# Substitutions in a nanobody against a Dyadobacter lipocalin-like protein

The nanobody covered a patch of strands, loops and short helices on a lipocalin-like domain-containing protein from Dyadobacter, a surface mixing tyrosines, small nonpolar side chains and charged groups.

Target sequence: MKKTLFILTFLAFVQCRESRKVDPEPLPEIASIAGKWRVIAYSRASGDSLITDTVTTENAAFYVFRYDGVLVNENGYRPCCLPQNYFLNENFFEAKPLKPVESDPACQYVYCGGCPEMTLTTPTADNLLMETCKGTYTSLVREK

Starting nanobody: EVQLVESGGGLVQAGGSLRLSCVASGILSPDAPRAWYRQPPGNERDWVATIAGGNTAYADSVKGRFTVSRDNAKNTLYLQMNSLEPEDTATYYCWDIFFAIWGQGTLVTVSS

Predicted complex (target, then binder):
Amino acid sequence: MKKTLFILTFLAFVQCRESRKVDPEPLPEIASIAGKWRVIAYSRASGDSLITDTVTTENAAFYVFRYDGVLVNENGYRPCCLPQNYFLNENFFEAKPLKPVESDPACQYVYCGGCPEMTLTTPTADNLLMETCKGTYTSLVREK
Amino acid sequence: EVQLVESGGGLVQAGGSLRLSCVASGILSPDAPRAWYRQPPGNERDWVATIAGGNTAYADSVKGRFTVSRDNAKNTLYLQMNSLEPEDTATYYCWDIFFAIWGQGTLVTVSS
Repeated sequence: MKKTLFILTFLAFVQCRESRKVDPEPLPEIASIAGKWRVIAYSRASGDSLITDTVTTENAAFYVFRYDGVLVNENGYRPCCLPQNYFLNENFFEAKPLKPVESDPACQYVYCGGCPEMTLTTPTADNLLMETCKGTYTSLVREK
Repeated sequence: EVQLVESGGGLVQAGGSLRLSCVASGILSPDAPRAWYRQPPGNERDWVATIAGGNTAYADSVKGRFTVSRDNAKNTLYLQMNSLEPEDTATYYCWDIFFAIWGQGTLVTVSS
């Protein structure tokens, strides 16, 4: 009887797990980019020049780097045509989802002539430069 | 400046039709994949339709009623909306898939 009571007490403890809704701290490798970012400009090389087209705040898209380093859009989906693995300040990172993520349904029939590499640099704590094809850049600011 | 500008929204009775337009400017290619989204009042932005490489796709809620098309010479995306229902009431947004840029939106109100 005492052994059976101990087993029942142990099972009750295992069954009383609290649901966790708060995301953990970001992985150390991507902590500098974790959070929400707003697109402010697109730039491309043209000969020796860089041509920049600005984006107004009203038209801006947002990207989120999750605590696990997965890149999602503002609806929590994977964006079309962006790789899941990237270089952050010259260090390679392979984003492995720690919570579920789906592709954006808008991506149906989109053929990405895709550049295989995304390079991220952080000139400041609140500025992000994304290069998705050689010589093609997206400038972002941290959304407060 | 890179822009998408929607127009053609308004008030329409249930069963009616509207055609939305979205004019692209700047470095946005006329051939780039484009989408329509909508944001019902108090809700998140939902995908409506995509046009890419001669193909179209639609959310189940709009299939058979809505048609996405484009005129590359005018760099303009269209959404023909037929058999409108009160549940179609939303702000409609144009989206460029490659550049990931929104238009400012155009309001469609469908009265019963």

Residues are numbered sequentially along each chain, not by an antibody scheme. Of the binder's three variable loops, CDR1 met target Arg44 and Val110, CDR2 lay along target Ala106 to Val110, and CDR3 reached target Tyr42, Tyr63, Cys80 and Cys81, among others. Framework residues also took part.

All structures and binding effects were computed, and none was tested experimentally. Each candidate was built on the working design, the best one up to that point, and compared with it.

## Candidate 1: Phe98 to Tyr, Ala100 to Arg, Ile101 to Thr

Within CDR3, these substitutions sharply decreased predicted affinity. Binder Phe98 had rested against target Cys81, Ala100 against target Tyr63 and Ile101 against target Val55, while the backbone of Ala100 hydrogen-bonded to target Tyr42. The candidate could not be placed reliably on the target, and no single substitution could be blamed.

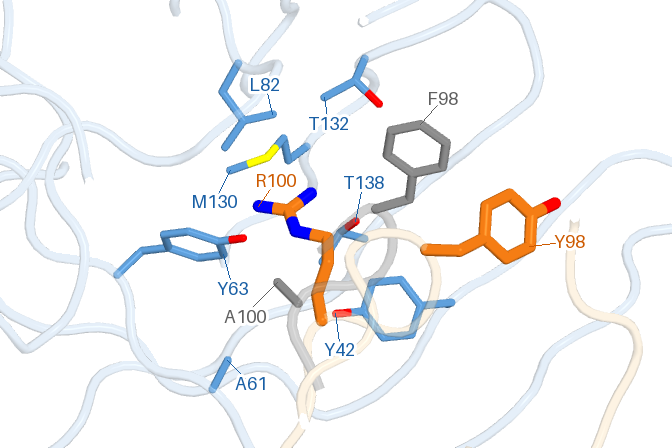
Ala100 to Arg and Phe98 to Tyr, overlaid on the earlier pose near target Tyr42 and Tyr63, with old side chains gray, new ones orange and target residues blue. Here and below, any dashes link polar atoms that lie close in one sampled model; a bond that most other predictions lack is treated as absent in the text.

## Candidate 2: Ala35 to Leu, Phe98 to Tyr, Phe99 to Tyr

This combination was a large loss for predicted binding. Binder Ala35 had grazed target Ala106, and the phenylalanines had met target Cys81 and Tyr42. Each substitution added bulk, but without a dependable model of the complex the cause stayed unclear.

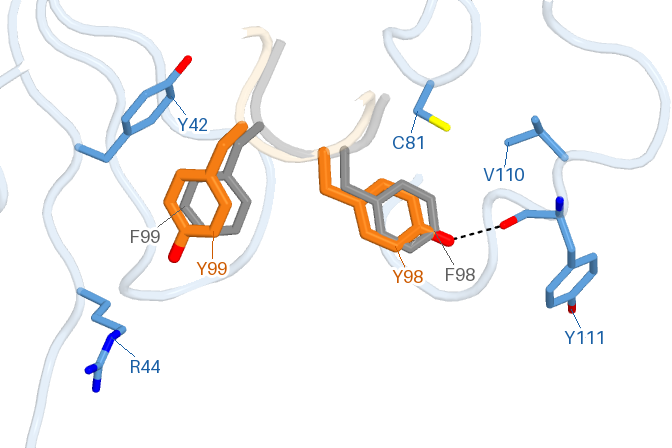
Phe98 to Tyr and Phe99 to Tyr, with target Tyr42, Cys81 and Tyr111.

## Candidate 3: Pro33 to Leu

For this binder, Pro33 to Leu severely hindered modeled binding. The CDR1 proline had sat against target Val110, and leucine left the binder's placement uncertain. Both residues are nonpolar, so proline's compactness or its restraint of the backbone may have mattered.

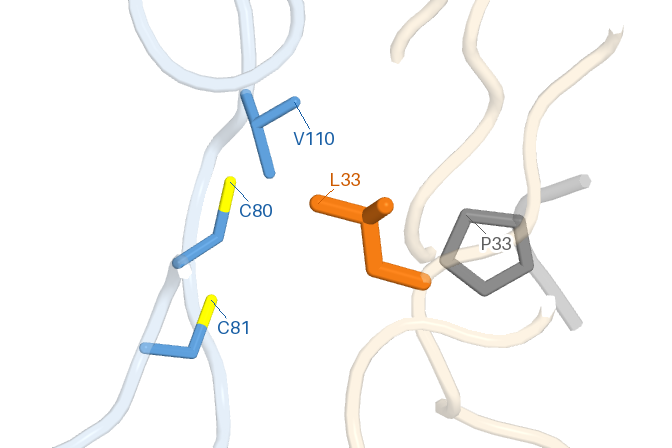
Pro33 to Leu, with target Cys80, Cys81 and Val110.

## Candidate 4: Ile27 to Asn

When Ile27 to Asn entered the working design, predicted binding improved. The CDR1 isoleucine had leaned on target Arg44, whereas asparagine only brushed target Asp53. These contacts did not explain the gain, though a polar side chain plausibly suited such charged neighbors better. Asn27 was carried forward.

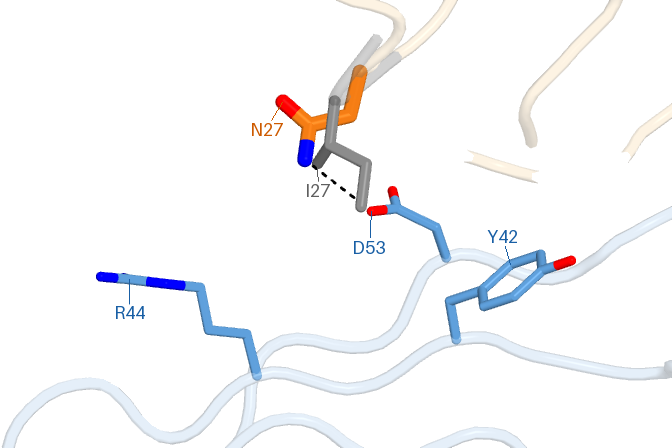
Ile27 to Asn, with target Tyr42, Arg44 and Asp53.

## Candidate 5: Thr50 to Leu, Ala100 to Met, Ile101 to Gln

With these substitutions, the complex was predicted to form far less readily. Thr50 in CDR2 had hydrogen-bonded to the backbone of target Ala106, which a leucine side chain cannot do. No trustworthy structure emerged, and the CDR3 changes beside target Tyr42 and Val55 could equally have been responsible.

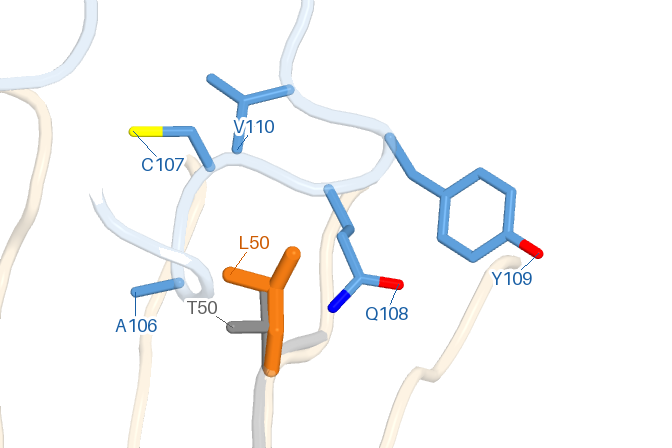
Thr50 to Leu, overlaid on the earlier pose near target Ala106 to Val110.

## Candidate 6: Thr50 to Ala, Ala52 to Glu, Asn55 to Pro

These CDR2 changes greatly decreased computed affinity. They removed the hydroxyl that bonded to target Ala106, put a charge where alanine had met target Tyr109 and Val110, and constrained the loop beside target Tyr109. Any of these might have hurt, but the modeled complex was too uncertain to tell.

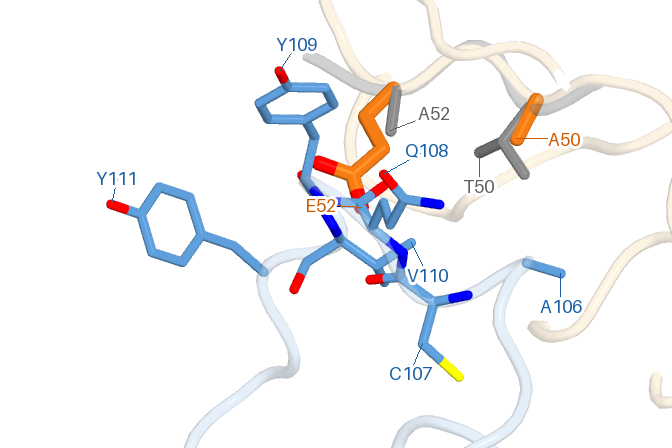
Ala52 to Glu and Thr50 to Ala, overlaid on the earlier pose near target Ala106, Tyr109 and Val110.

## Candidate 7: Ala52 to Ser, Phe98 to Gly, Ile101 to Leu

The set was a heavy loss for modeled binding. Binder Ser52 kept target Val110 but lost Tyr109, Gly98 gave up target Cys81, and Leu101 still met target Val55. A new hydrogen bond from binder Asn27 to target Arg44 did not compensate. Removing the aromatic ring was a plausible cause, though it was not tested alone.

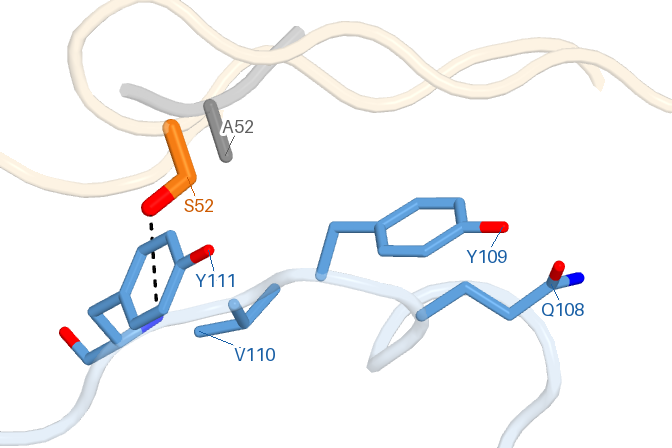
Ala52 to Ser, with target Tyr109 and Val110.

## Candidate 8: Phe98 to Tyr

On its own, Phe98 to Tyr greatly helped predicted binding. Tyrosine kept the contact with target Cys81, added one with target Tyr111 and hydrogen-bonded to that residue's backbone. Binder Phe99 also gained contact with target Asp53. The added hydroxyl probably anchored a ring that already fitted.

Tyr98 was carried forward. Its presence in candidates 1 and 2 suggested that the accompanying substitutions had driven those losses.

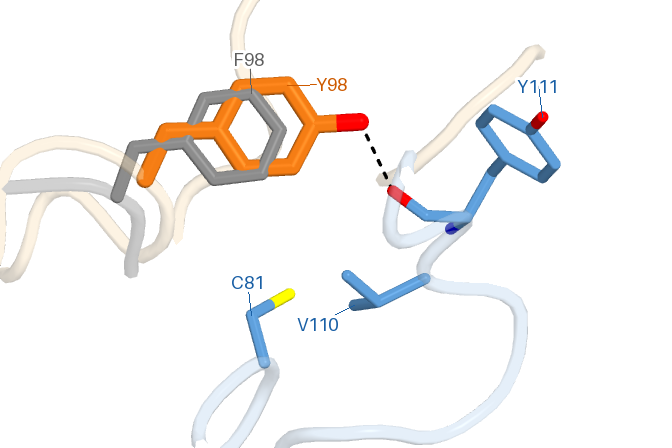
Phe98 to Tyr, with target Cys81, Val110 and Tyr111.

## Candidate 9: Ala100 to Ile

When Ala100 to Ile was introduced, computed binding declined steeply. Isoleucine kept the backbone hydrogen bond to target Tyr42 and added contact with target Tyr63, so the contacts alone did not explain the result. A bulky, branched side chain may have fitted poorly beside these tyrosines.

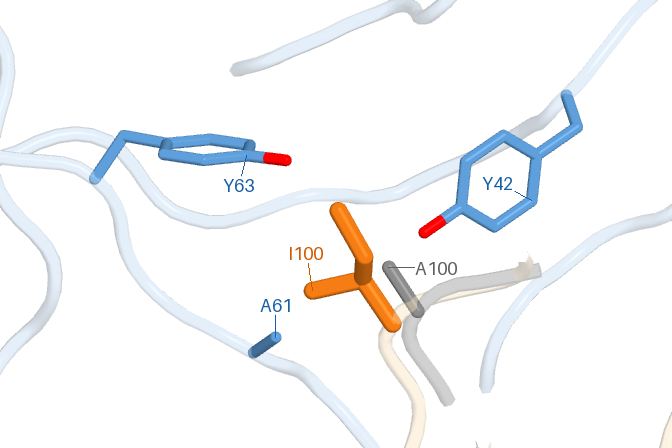
Ala100 to Ile, with target Tyr42, Ala61 and Tyr63.

## Candidate 10: Asn27 to Pro, Pro33 to Phe, Phe99 to Tyr

After these changes, the complex was expected to form much less readily. Binder Asn27 had been skimming target Arg44, Pro33 had met target Val110, and Phe99 had lain against target Tyr42 and Asp53. No reliable arrangement was found, leaving the individual effects unresolved.

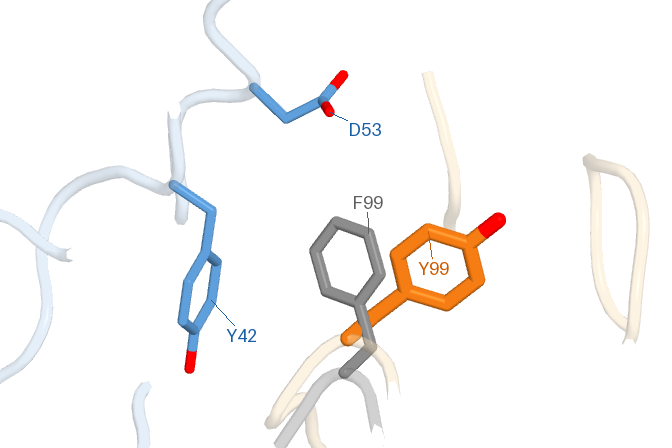
Phe99 to Tyr, overlaid on the earlier pose near target Tyr42 and Asp53.

## Candidate 11: Ala100 to Ser

The Ala100 to Ser change strongly decreased predicted affinity. Serine hydrogen-bonded to target Tyr63, but the backbone bond to target Tyr42 disappeared. Elsewhere, binder Arg45 lost its bond to target Asn75, Phe99 left target Asp53, and Trp95 traded target Ala61 for Ala106. Binder Val2 and Ile101 gained contacts with target Thr54 and Tyr42, respectively. The small hydroxyl seemed to have shifted the wider interface unfavorably.

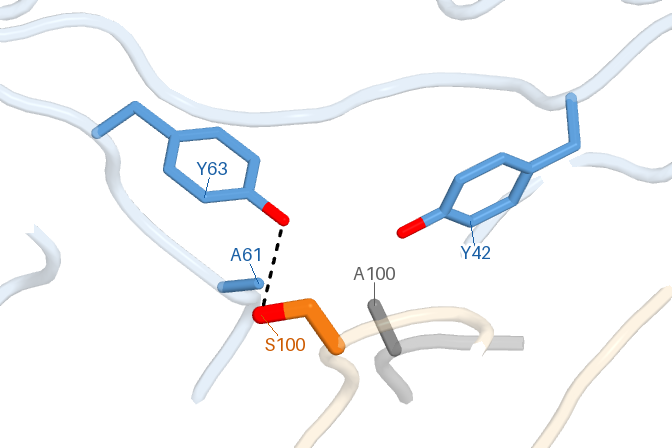
Ala100 to Ser, with target Tyr42, Ala61 and Tyr63.

## Candidate 12: Asn55 to His, Ile97 to Tyr, Ala100 to Phe

Together these were a large loss for computed binding. Binder Asn55 had touched target Tyr109, Ile97 had nestled against target Cys80 and Val110, and Ala100 had bonded to target Tyr42. The new rings may have crowded the interface, but no convincing pose was available to confirm this.

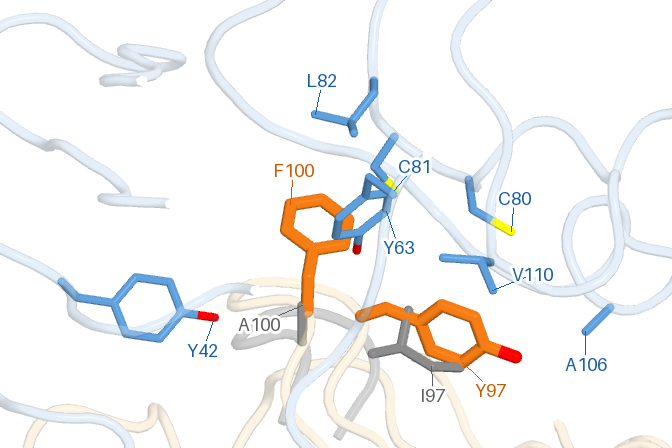
Ala100 to Phe and Ile97 to Tyr, with target Tyr42, Tyr63, Cys80 and Val110.

## Candidate 13: Thr56 to Gln

For this binder, Thr56 to Gln was predicted to be roughly binding-neutral. Both side chains made only glancing contact with target Tyr109, consistent with a peripheral CDR2 position. The working design kept Thr56.

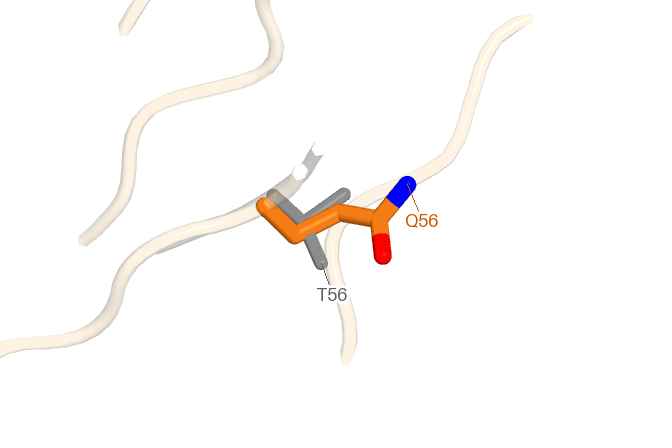
Thr56 to Gln, with no target residue near enough to draw.

## Candidate 14: Pro33 to Phe

When Pro33 to Phe was introduced alone, modeled binding fell sharply. As with leucine, replacing the proline beside target Val110 left no credible placement. This again suggested a need for a compact or rigid residue, and the substitution could have sufficed to cause the loss in candidate 10.

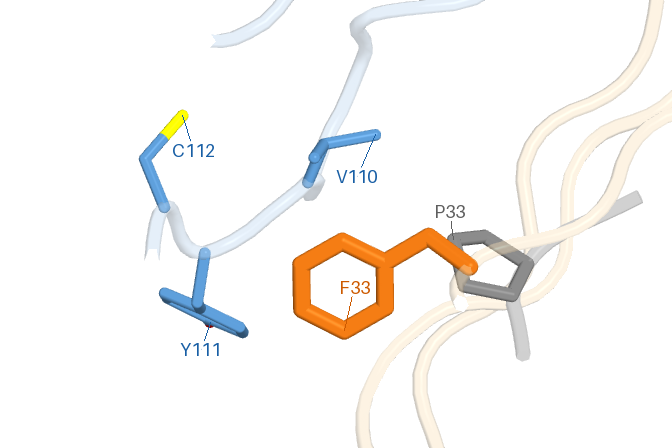
Pro33 to Phe, with target Val110, Tyr111 and Cys112.

## Candidate 15: Asn27 to Asp, Asn55 to Lys, Ala100 to Pro

With these substitutions, the complex was predicted to form more readily. Binder Asp27 made a salt bridge with target Arg44, despite lying against the like-charged target Asp53. Lys55 maintained contact with target Tyr109. Pro100 kept the backbone hydrogen bond to target Tyr42 and also pressed against that residue, although binder Phe99 lost its own bond to it. The charge pair and the proline's fit were plausible contributors, but neither was isolated. All three substitutions were kept.

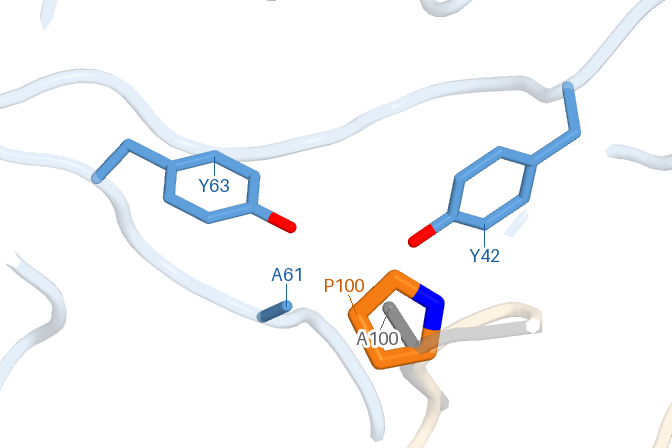
Ala100 to Pro, with target Tyr42, Ala61 and Tyr63.

## The final design

Candidate 15 was the best overall, with a confidently modeled interface and far better predicted binding than the start. It differed from the start by Ile27 to Asp, Asn55 to Lys, Phe98 to Tyr and Ala100 to Pro.

Final nanobody: EVQLVESGGGLVQAGGSLRLSCVASGDLSPDAPRAWYRQPPGNERDWVATIAGGKTAYADSVKGRFTVSRDNAKNTLYLQMNSLEPEDTATYYCWDIYFPIWGQGTLVTVSS

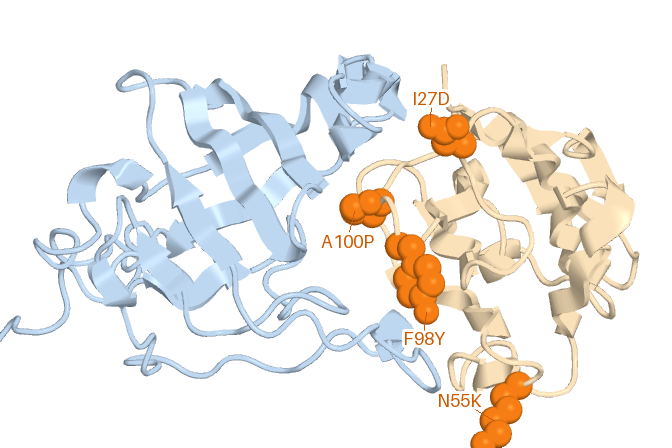
The final complex, with the target pale blue, the binder pale orange and the substituted side chains as orange spheres.

## What this target wants from a binder

The predictions most clearly favored tyrosine at binder position 98, pairing a ring against target Cys81 with a hydrogen bond to the backbone of target Tyr111. They also favored proline at 33 against target Val110, and a polar residue at 27 near target Arg44, either asparagine or, in combination, aspartate. Position 100 appeared to need a compact nonpolar residue, alanine or proline, beside target Tyr42.

Every improved design retained binder Tyr37, Arg45, Trp47 and Trp102 in the framework, Thr50 and Ala52 in CDR2, and Trp95, Ile97, Phe99 and Ile101 in CDR3. These supplied much of the remaining interface, though none was varied alone.

The predictions disfavored leucine or phenylalanine at 33 and isoleucine or serine at 100. More tentatively, since the evidence came from combined substitutions, they argued against still larger residues at 100, losing the ring at 98 and removing the hydroxyl at 50.